The target was an AraC-type DNA-binding protein from Alphaproteobacteria, possibly a single domain of it.

Target sequence: MLVRLMTGPNGSIIRAIASGESRTGQIARAIGWLKAHFREPFSGPDLAGLAGMSISSFHDHFRRATAMTPLQYQKQLRLQEARKLMLADRLDAAEAGYRVGYDSPSQFSREYRRLFGAPPQRDMGRLRALPQVALAI

Starting minibinder sequence: NNDDEEEFRKEMRELAEEGFDLVKELEKRGVDLKAIVLLYNAAEHMETADEEEAKKLAKIVREFIKKYKNQ

Computed backbone of the complex, before any changes:
Amino acid sequence: MLVRLMTGPNGSIIRAIASGESRTGQIARAIGWLKAHFREPFSGPDLAGLAGMSISSFHDHFRRATAMTPLQYQKQLRLQEARKLMLADRLDAAEAGYRVGYDSPSQFSREYRRLFGAPPQRDMGRLRALPQVALAI
Amino acid sequence: NNDDEEEFRKEMRELAEEGFDLVKELEKRGVDLKAIVLLYNAAEHMETADEEEAKKLAKIVREFIKKYKNQ
């Protein structure tokens, strides 16, 4: 009976329980999904389902592991990628923002400033003047 | 420290935490999933939204707290 449960349609959940999969492993699946899909909107509750957790348990463990909510984590991924695109590929701020999933240049600029302390154009002016960044470009 | 933005952000984080605690309680009670999702999303977004939007989301979270506090 137990072997059949482990091989049935819900076998991945049952195998995780039988193997002793930790909350750390469940959160890692959610993080992996976010890293692959951060450009698209997501539902935190659906991400909790992907991790095999209740909404409140997912929130608590995700924040414990990352110090962030999933939405904060996504925003950080988006903004860091946009910064790389502007540095490496010389994209302007509006294009970089759209590339990473923003639908408003003004929203992108505000959130960028909140995370990095300066708007995109000013941040690029400062960063492109640094020797390490100039060598990488 | 008289930084009004920093005090506002602290207020939003504290209220969001009350919202997340209520999500846990409502799950235990078996409250409708749509209500739980609305509360969770309001609490999560209010921590990062600009001030005007954060105030609107905070109102939603406070209404949930008021509604379910004595049930």
């Amino acid at each position: 009976m137990l072997v059949r449960l482990m091989t049935g349609p819900n076998g991945s959940i049952i195998r995780a329980i039988a193997s002793g999969e930790s909350r750390t492993g469940q959160i890692a699946r959610a993080i992996g999904w976010l890293k692959a899909h951060f450009r698209e909107p997501f539902s935190g509750p659906d991400l909790a389902g992907l991790a095999g957790m209740s909404i409140s348990s997912f929130h608590d463990h995700f924040r414990r592991a990352t110090a962030m909510t999933p939405l904060q984590y996504q925003k950080q991924l988006r903004l860091q990628e946009a910064r790389k695109l502007m540095l490496a590929d010389r994209l302007d701020a509006a294009e970089a923002g759209y590339r990473v999933g923003y639908d408003s240049p003004s929203q992108f600029s505000r959130e960028y400033r909140r995370l990095f302390g300066a708007p995109p154009q000013r941040d690029m002016g400062r960063l492109r003047a640094l020797p390490q960044v100039a060598l990488a470009i | 420290n008289n930084d009004d933005e920093e005090e506002f952000r602290k207020e939003m984080r504290e209220l969001a935490e009350e919202g997340f605690d209520l999500v846990k309680e409502l799950e235990k009670r078996g409250v409708d999933l749509k209500a739980i999702v609305l509360l969770y999303n309001a609490a999560e977004h209010m921590e990062t939204a600009d001030e005007e939007e954060a105030k609107k989301l905070a109102k939603i979270v406070r209404e949930f707290i008021k509604k379910y506090k004595n049930q």

Every structure and outcome described here was predicted by a model, and none was measured in an experiment.

The first step combined three binder swaps: p.Leu38Glu, p.Thr48Val and p.Asp50Glu. On helix 2, Leu38 had made no lasting contact, while Thr48 had rested against target Gln72 and Lys75. Asp50, in a loop, had only grazed target Arg110 and Arg114. The predicted call was better binding, and this design became the current lead. Val48 lay against target Leu71 and Lys75, and Glu50 formed a salt bridge with target Arg110, despite the like charge of target Glu111 nearby. Binder Glu47 lost its bonds to target Arg63 and Gln72. Nonpolar packing and a longer acidic side chain plausibly outweighed that loss, though no single swap could be credited.

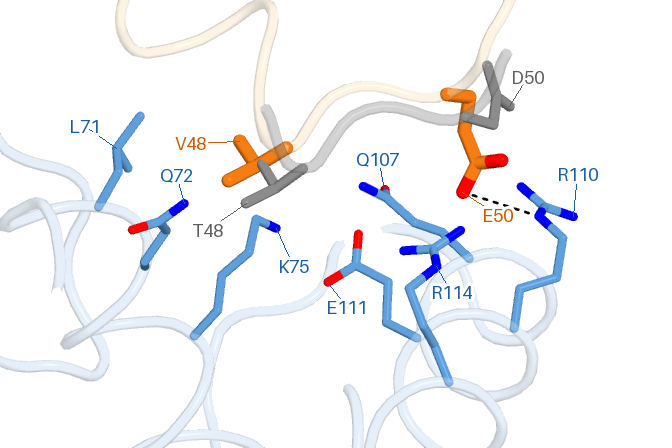
Swaps p.Thr48Val and p.Asp50Glu near target Leu71, Lys75 and Arg110, with old side chains gray, new ones orange and target residues blue. In every panel, a dashed line is a polar contact in that particular model; the text goes by what most predictions agree on, which may be fewer bonds.

The second step brought in p.Asn1Ser, p.Leu33Gln and p.His45Arg. The terminal Asn1 had lacked a steady partner; on helix 2, Leu33 had brushed target Ile55 and His45 had leaned on target Leu71. The variant was predicted to bind more tightly than the current lead, and all three swaps were carried forward. The new residues kept the same partners as the old, so the contacts did not explain the gain.

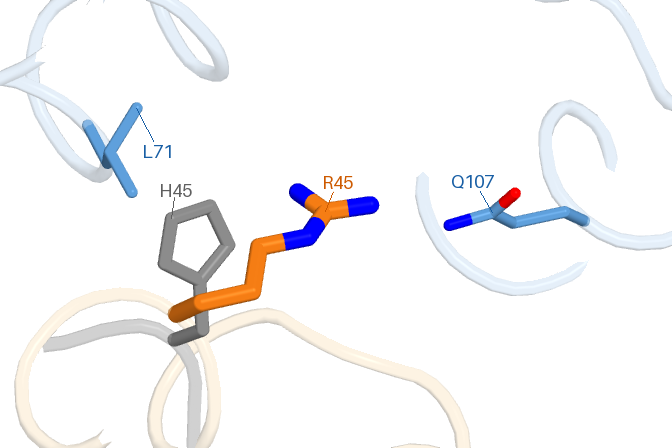
Swap p.His45Arg beside target Leu71 and Gln107.

Next came p.Lys24Asn, on helix 1, where the lysine had touched target Ser56 and formed a salt bridge with target Asp60. The model suggested that this might make the binder less potent, and Lys24 stayed. Asn24 hydrogen-bonded to target Ser56, and binder Glu27 gained contact with target Ile55, but the salt bridge was gone. A short, neutral amide apparently could not make up for the charge pair.

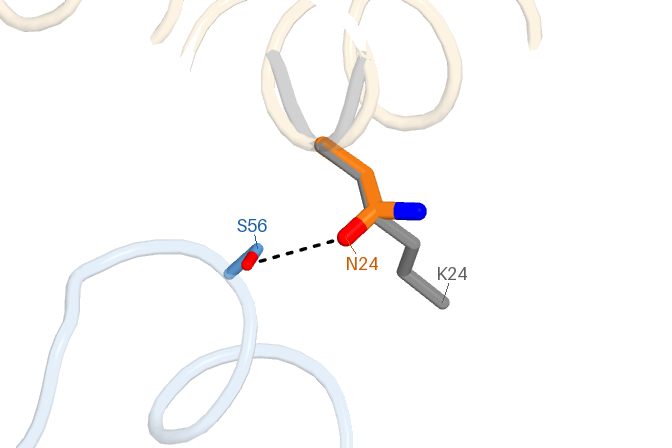
Swap p.Lys24Asn at target Ser56, with the old binder overlaid on the new pose.

Step four joined p.Phe20Thr, p.Val48His and p.Glu50Tyr. In the current lead, Phe20 on helix 1 met target His59, Val48 met target Leu71 and Gln72, and Glu50 engaged target Gln107 and Arg110. When introduced together, the swaps were predicted to impair binding severely, and they were dropped. Thr20 and His48 kept those neighbors, with His48 adding target Lys75, but Tyr50 touched target Arg110 without a salt bridge. Binder Glu17 and Arg45 also parted from target Arg63 and Leu71, respectively, suggesting damage spread across the interface.

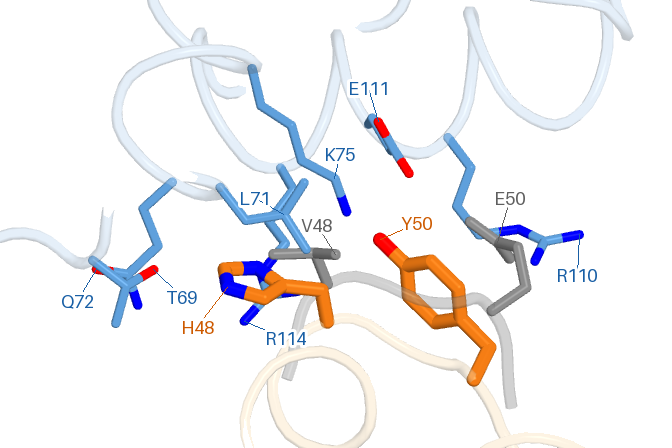
Swaps p.Val48His and p.Glu50Tyr among target Leu71, Gln72, Lys75 and Arg110.

The fifth step made p.Phe20Ile, p.Val37Ile and p.Tyr40Lys. Phe20 had contacted target His59, and Val37 target Pro45. Tyr40, on helix 2, had nestled among target Gly44, Pro45, Ile55 and His59, hydrogen-bonding to the histidine. The expected effect was much weaker binding, so the current lead stood. The model could not place this variant reliably on the target. Putting a charged lysine into the largely nonpolar seat of an aromatic ring was one plausible cause.

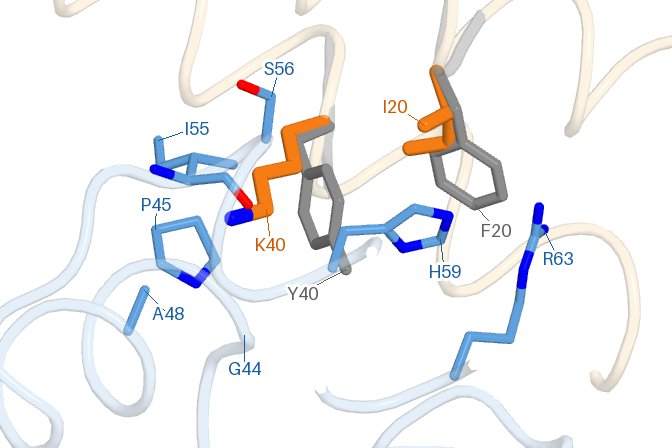
Swaps p.Tyr40Lys and p.Phe20Ile near target Pro45, Ile55 and His59, with the variant overlaid on the earlier pose.

Step six tried p.Phe20Asn, p.Val23Phe and p.Glu44Met. Phe20 had lain against target His59, and Val23 had skimmed target Ile55 and Ser56. Glu44, on helix 2, had touched target Thr69 and Leu71 and hydrogen-bonded to the latter's backbone. The computed verdict was far worse, and nothing was kept. Asn20 still met target His59, Phe23 pressed on target Ile55 and Ser56, and Met44 lay against target His59 and Thr69. The added packing may have been poor compensation for losing the backbone bond and the ring at position 20.

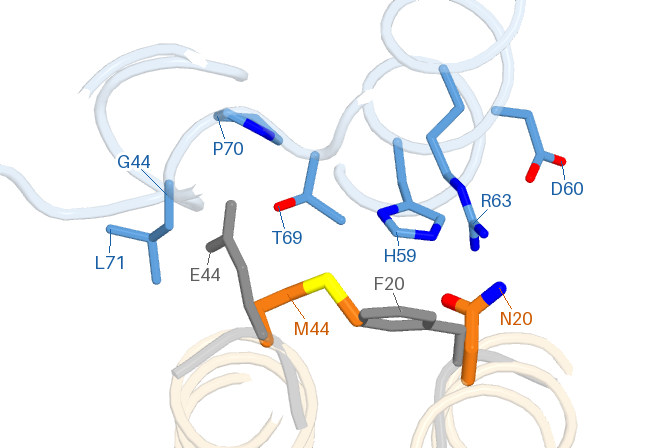
Swaps p.Glu44Met and p.Phe20Asn with target His59, Thr69 and Leu71.

In step seven, p.Phe20Asn, p.Lys24Tyr and p.Tyr40Leu replaced the rings that had touched target His59 and the lysine that had paired with target Asp60. Binding was modelled as much looser than that of the current lead, which was retained. No trustworthy arrangement of the complex emerged. Aromatic packing and a salt bridge were probably too much to surrender at once.

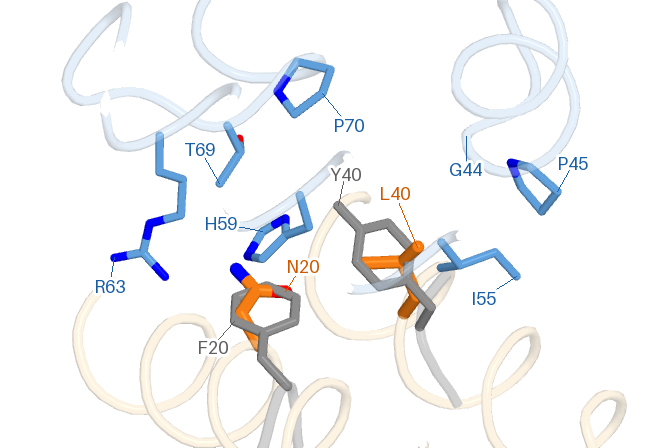
Swaps p.Tyr40Leu and p.Phe20Asn with target Pro45, Ile55 and His59.

Step eight was p.Glu27Ser alone. From helix 1, Glu27 had hydrogen-bonded to the backbone of target Ile55 and Ser56, and to that serine's side chain. The prediction pointed to a less potent binder, and the swap was set aside. Ser27 held no stable contact, although binder Glu44 gained a backbone bond to target Gly44. Serine was presumably too short to reach the groups that the carboxylate had held.

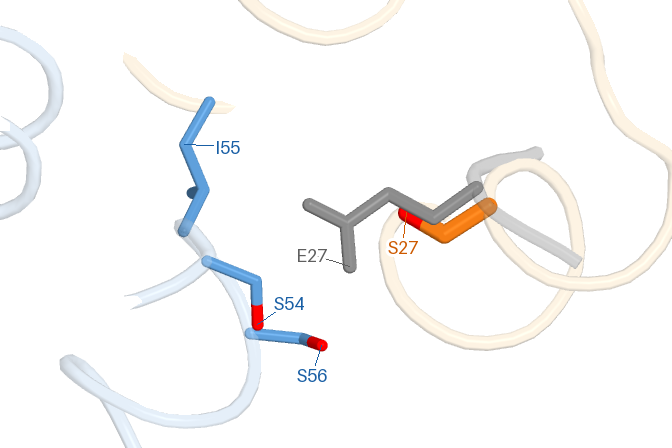
Swap p.Glu27Ser opposite target Ser54, Ile55 and Ser56.

The ninth step combined p.Glu27Asp, p.Ile36Gln and p.Tyr40Trp. Glu27 had held the target backbone at Ile55 and Ser56, Ile36 had grazed target Ile55, and Tyr40 had bonded to target His59. In this binder, the swaps greatly impaired predicted binding and were discarded. Asp27 bonded to target Ser56 but lost the backbone, while Gln36 remained marginal. Trp40 reached target Ala48 and Phe58 but left His59, and binder Phe20 added target Thr69. Broader contact seemed no substitute for well-placed hydrogen bonds.

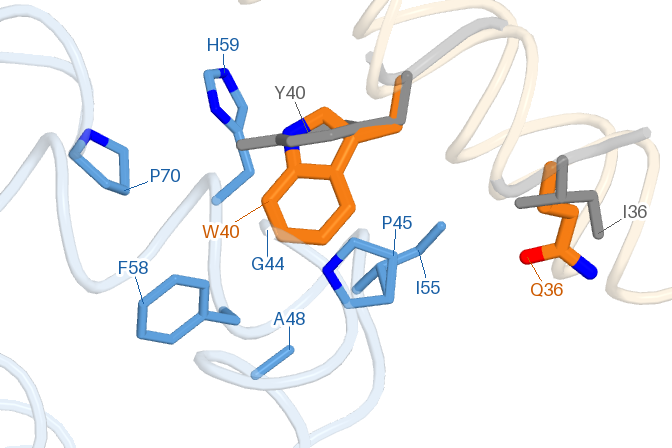
Swaps p.Tyr40Trp and p.Ile36Gln near target Ala48, Ile55, Phe58 and His59.

Step ten altered helix 2 with p.Ile36Leu, p.Tyr40Phe and p.Asn41Ile. Ile36 had brushed target Ile55, Tyr40 had spanned target Gly44, Pro45, Ile55 and His59, and Asn41 had rested on target Pro45. The likely effect, by prediction, was far weaker binding, leaving the current lead unchanged. Leu36 stayed peripheral and Ile41 added target Ser43, but Phe40 lost target Gly44 and the hydrogen bond to His59. Binder Glu44 moved its backbone bond from target Leu71 to Gly44. The missing tyrosine hydroxyl was a reasonable suspect, as was the branched side chain at position 41.

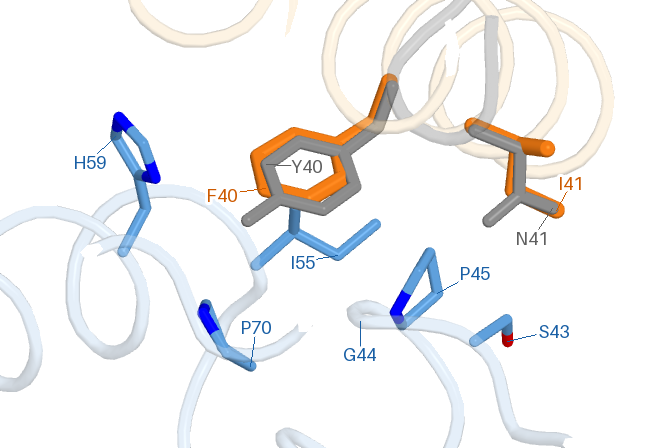
Swaps p.Tyr40Phe and p.Asn41Ile beside target Ser43, Pro45 and His59.

The swaps in step eleven were p.Phe20Glu, p.Glu47Asp and p.Glu50Gln. Phe20 had met target His59, Glu47 had scarcely reached target Thr69 and Gln72, and Glu50 had paired with target Arg110. The model's call was much worse, and the set was rejected. Glu20, Asp47 and Gln50 hydrogen-bonded to target His59, Gln72 and Arg110, respectively. Such bonds compete with water, and they may not have repaid the loss of a ring and a salt bridge.

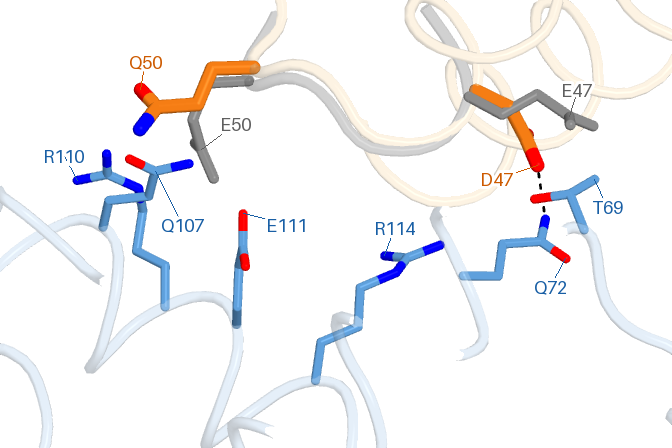
Swaps p.Glu50Gln and p.Glu47Asp near target Gln72, Gln107 and Arg110.

Step twelve, p.Arg9His, changed a helix 1 residue whose positive charge had sat close to target Arg114. Predicted binding was about on par with the current lead, so Arg9 remained. His9 lay against target Arg114 and hydrogen-bonded to it. The pairing looked more favorable, and the contacts did not reveal why it brought no clear gain.

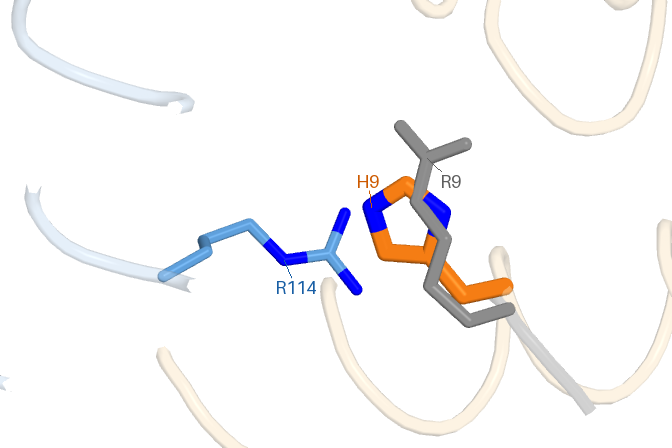
Swap p.Arg9His next to target Arg114.

Step thirteen stayed on helix 1 with p.Glu5Arg, p.Glu17Leu and p.Phe20Lys. Glu5 and Glu17 had formed salt bridges with target Arg114 and Arg63, respectively, and Phe20 had touched target His59. The calculation suggested that these swaps might render the binder far less potent, and none was adopted. Arg5 and Leu17 found no steady partners, though Lys20 still met target His59. Binder Arg45 and Val48 also lost their packing. Adding positive charge opposite the target's arginines probably contributed.

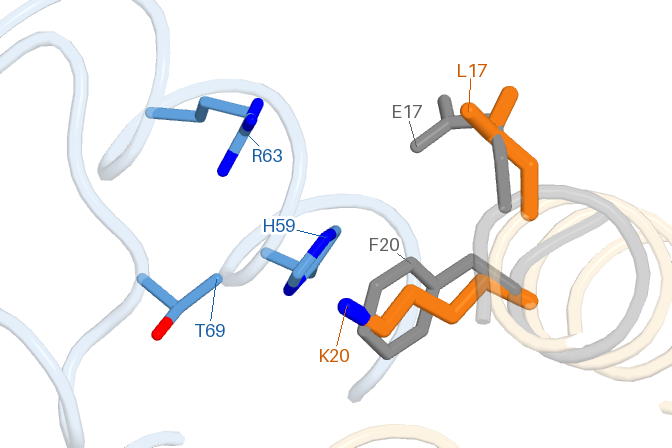
Swaps p.Phe20Lys and p.Glu17Leu facing target His59, Arg63 and Thr69.

In step fourteen, p.Asn41Ser shortened a helix 2 residue that had rested on target Pro45. When introduced alone, it improved predicted binding, and the variant became the current lead. Ser41 only grazed target Pro45, and binder Glu44 transferred its backbone bond from target Leu71 to Gly44. A smaller side chain may have let the helix settle more comfortably. The transferred bond was not a sufficient explanation, since it had also appeared in step ten.

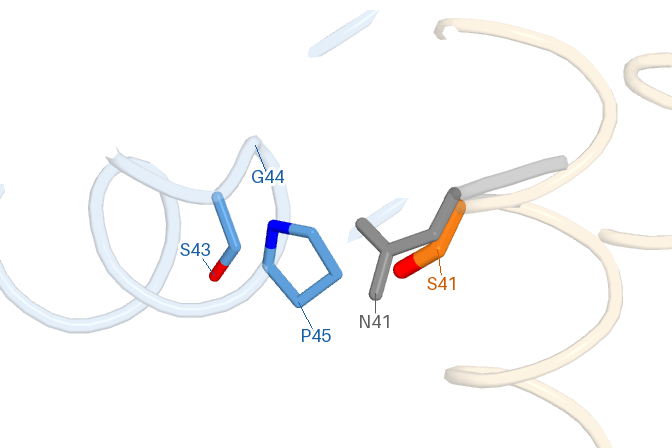
Swap p.Asn41Ser alongside target Ser43, Gly44 and Pro45.

Step fifteen applied p.Glu47Ile, p.Val48Gln and p.Glu50Asp. Glu47 had skimmed target Thr69 and Gln72, Val48 had contacted target Leu71 and Gln72, and Glu50 had engaged target Gln107 and Arg110. The expected effect was weaker binding, and the current lead held. Ile47 made little contact, Gln48 left target Leu71 and bonded to target Lys75, and Asp50 kept the salt bridge but lost target Gln107. As in the first step, the result was consistent with a preference for a nonpolar residue at 48 and the longer acid at 50.

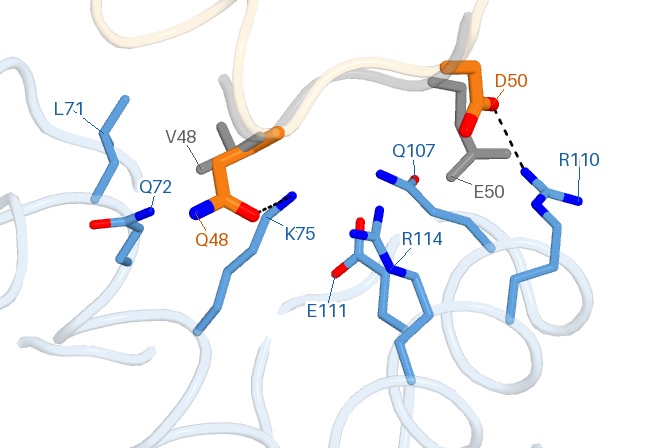
Swaps p.Val48Gln and p.Glu50Asp among target Leu71, Lys75, Gln107 and Arg110.

Step sixteen isolated p.Glu44Tyr. The glutamate had bonded to the backbone of target Gly44 and leaned on target Leu71. The predicted verdict was far worse, so Glu44 was kept. Tyr44 preserved both interactions and added packing against target Gly44, so the contacts alone did not account for the drop. The ring's bulk or the missing charge may have been responsible.

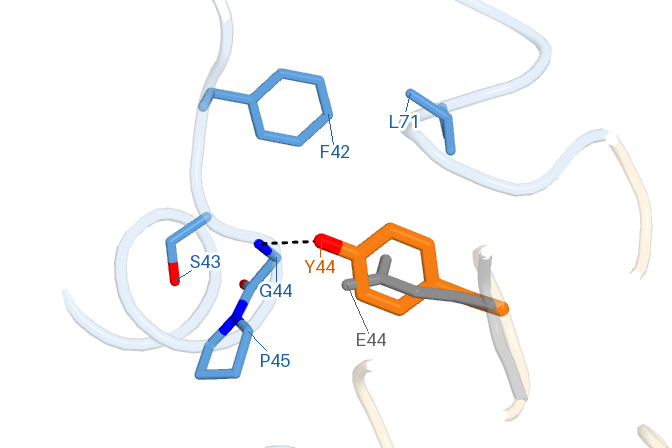
Swap p.Glu44Tyr near target Gly44, Pro45 and Leu71.

Step seventeen grouped p.Tyr40Arg, p.Glu44Met and p.Arg45Ala. Tyr40 had sat among target Gly44, Pro45, Ile55 and His59, Glu44 had bonded to the target backbone, and both Glu44 and Arg45 had touched target Leu71. The variant was computed to bind much more loosely than the current lead and was abandoned. Its position on the target was too uncertain to assign contacts. The swaps had probably stripped helix 2 of its main anchors.

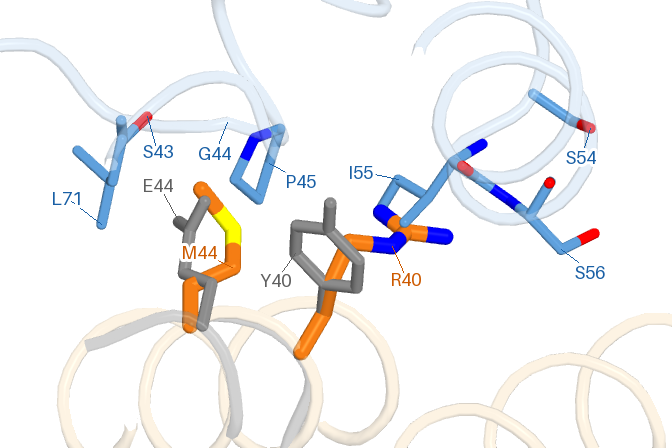
Swaps p.Glu44Met and p.Tyr40Arg near target Gly44, Ile55 and Leu71, with the variant overlaid on the earlier pose.

Step eighteen introduced p.Glu5Tyr, p.Glu44Asp and p.Glu50Gln. Glu5 and Glu50 had paired with target Arg114 and Arg110, respectively, and Glu44 had held the backbone of target Gly44. The model indicated that the binder might become much less potent, and the swaps were not retained. Tyr5 met target Arg110 and Glu111, Asp44 bonded to target Thr69 instead of the backbone, and Gln50 kept only target Gln107. Binder Glu6 took over the bridge to target Arg114, apparently without offsetting the lost charge and reach.

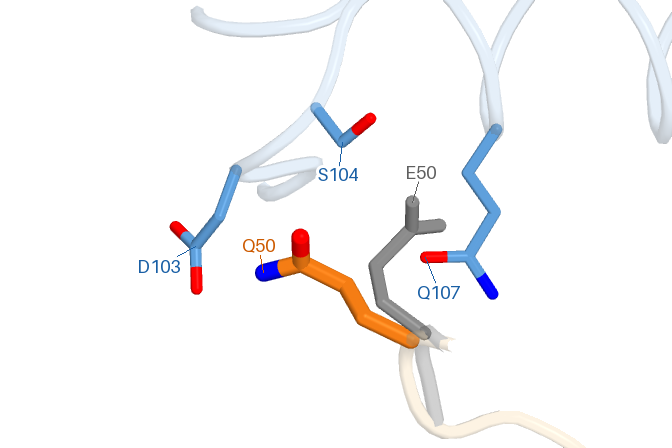
Swap p.Glu50Gln near target Asp103, Ser104 and Gln107, with the old binder overlaid on the new pose.

In step nineteen, p.Glu27Asp, p.Glu44Asp and p.Glu50Ser shortened three glutamates. Glu27 had bonded to the target backbone at Ile55 and Ser56, Glu44 had done so at target Gly44, and Glu50 had paired with target Arg110. Together the swaps were predicted to impair binding sharply, and the current lead stayed. Asp27 and Asp44 bonded to target Ser56 and Thr69, respectively, but neither held the backbone. Ser50 had no lasting partner, and binder Lys24 slipped off target Ser56. Because aspartate preserves charge, side-chain length may have mattered alongside the lost salt bridge.

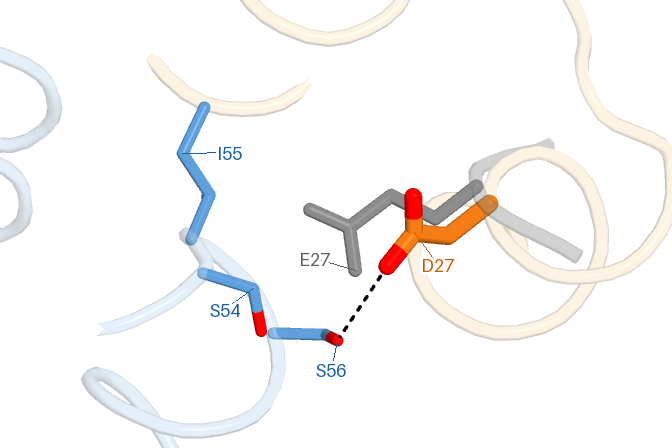
Swap p.Glu27Asp opposite target Ser54, Ile55 and Ser56.

The best design overall came from step fourteen and carried p.Asn1Ser, p.Leu33Gln, p.Leu38Glu, p.Asn41Ser, p.His45Arg, p.Thr48Val and p.Asp50Glu. It was predicted to bind far better than the starting design, with a confidently modelled interface.

Final sequence: SNDDEEEFRKEMRELAEEGFDLVKELEKRGVDQKAIVELYSAAERMEVAEEEEAKKLAKIVREFIKKYKNQ

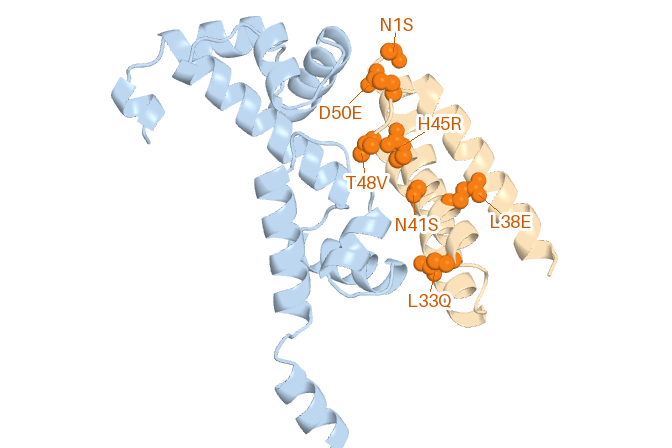
The whole final complex, with the target pale blue, the binder pale orange and side chains that differ from the start as orange spheres.

For this target, the predictions favored an aromatic center flanked by long, charged side chains. At the center, binder Tyr40 fitted among target Gly44, Pro45, Ile55 and His59, while binder Phe20 met the same histidine. Every variant lacking either residue fared far worse, although neither was changed alone. Single swaps gave more direct support for binder Lys24 opposite target Asp60, Glu27 at the backbone of target Ile55 and Ser56, Glu44 between target Gly44 and Leu71, and a small serine at binder position 41.

Grouped swaps suggested keeping binder Val48 and Arg45 against target Leu71, and binder Glu5, Glu17 and Glu50 opposite target Arg114, Arg63 and Arg110, respectively. The predictions argued against replacing the central rings, shortening or neutralizing the contacting glutamates, putting a bulky ring at binder position 44, and trading a salt bridge or backbone hydrogen bond for extra packing.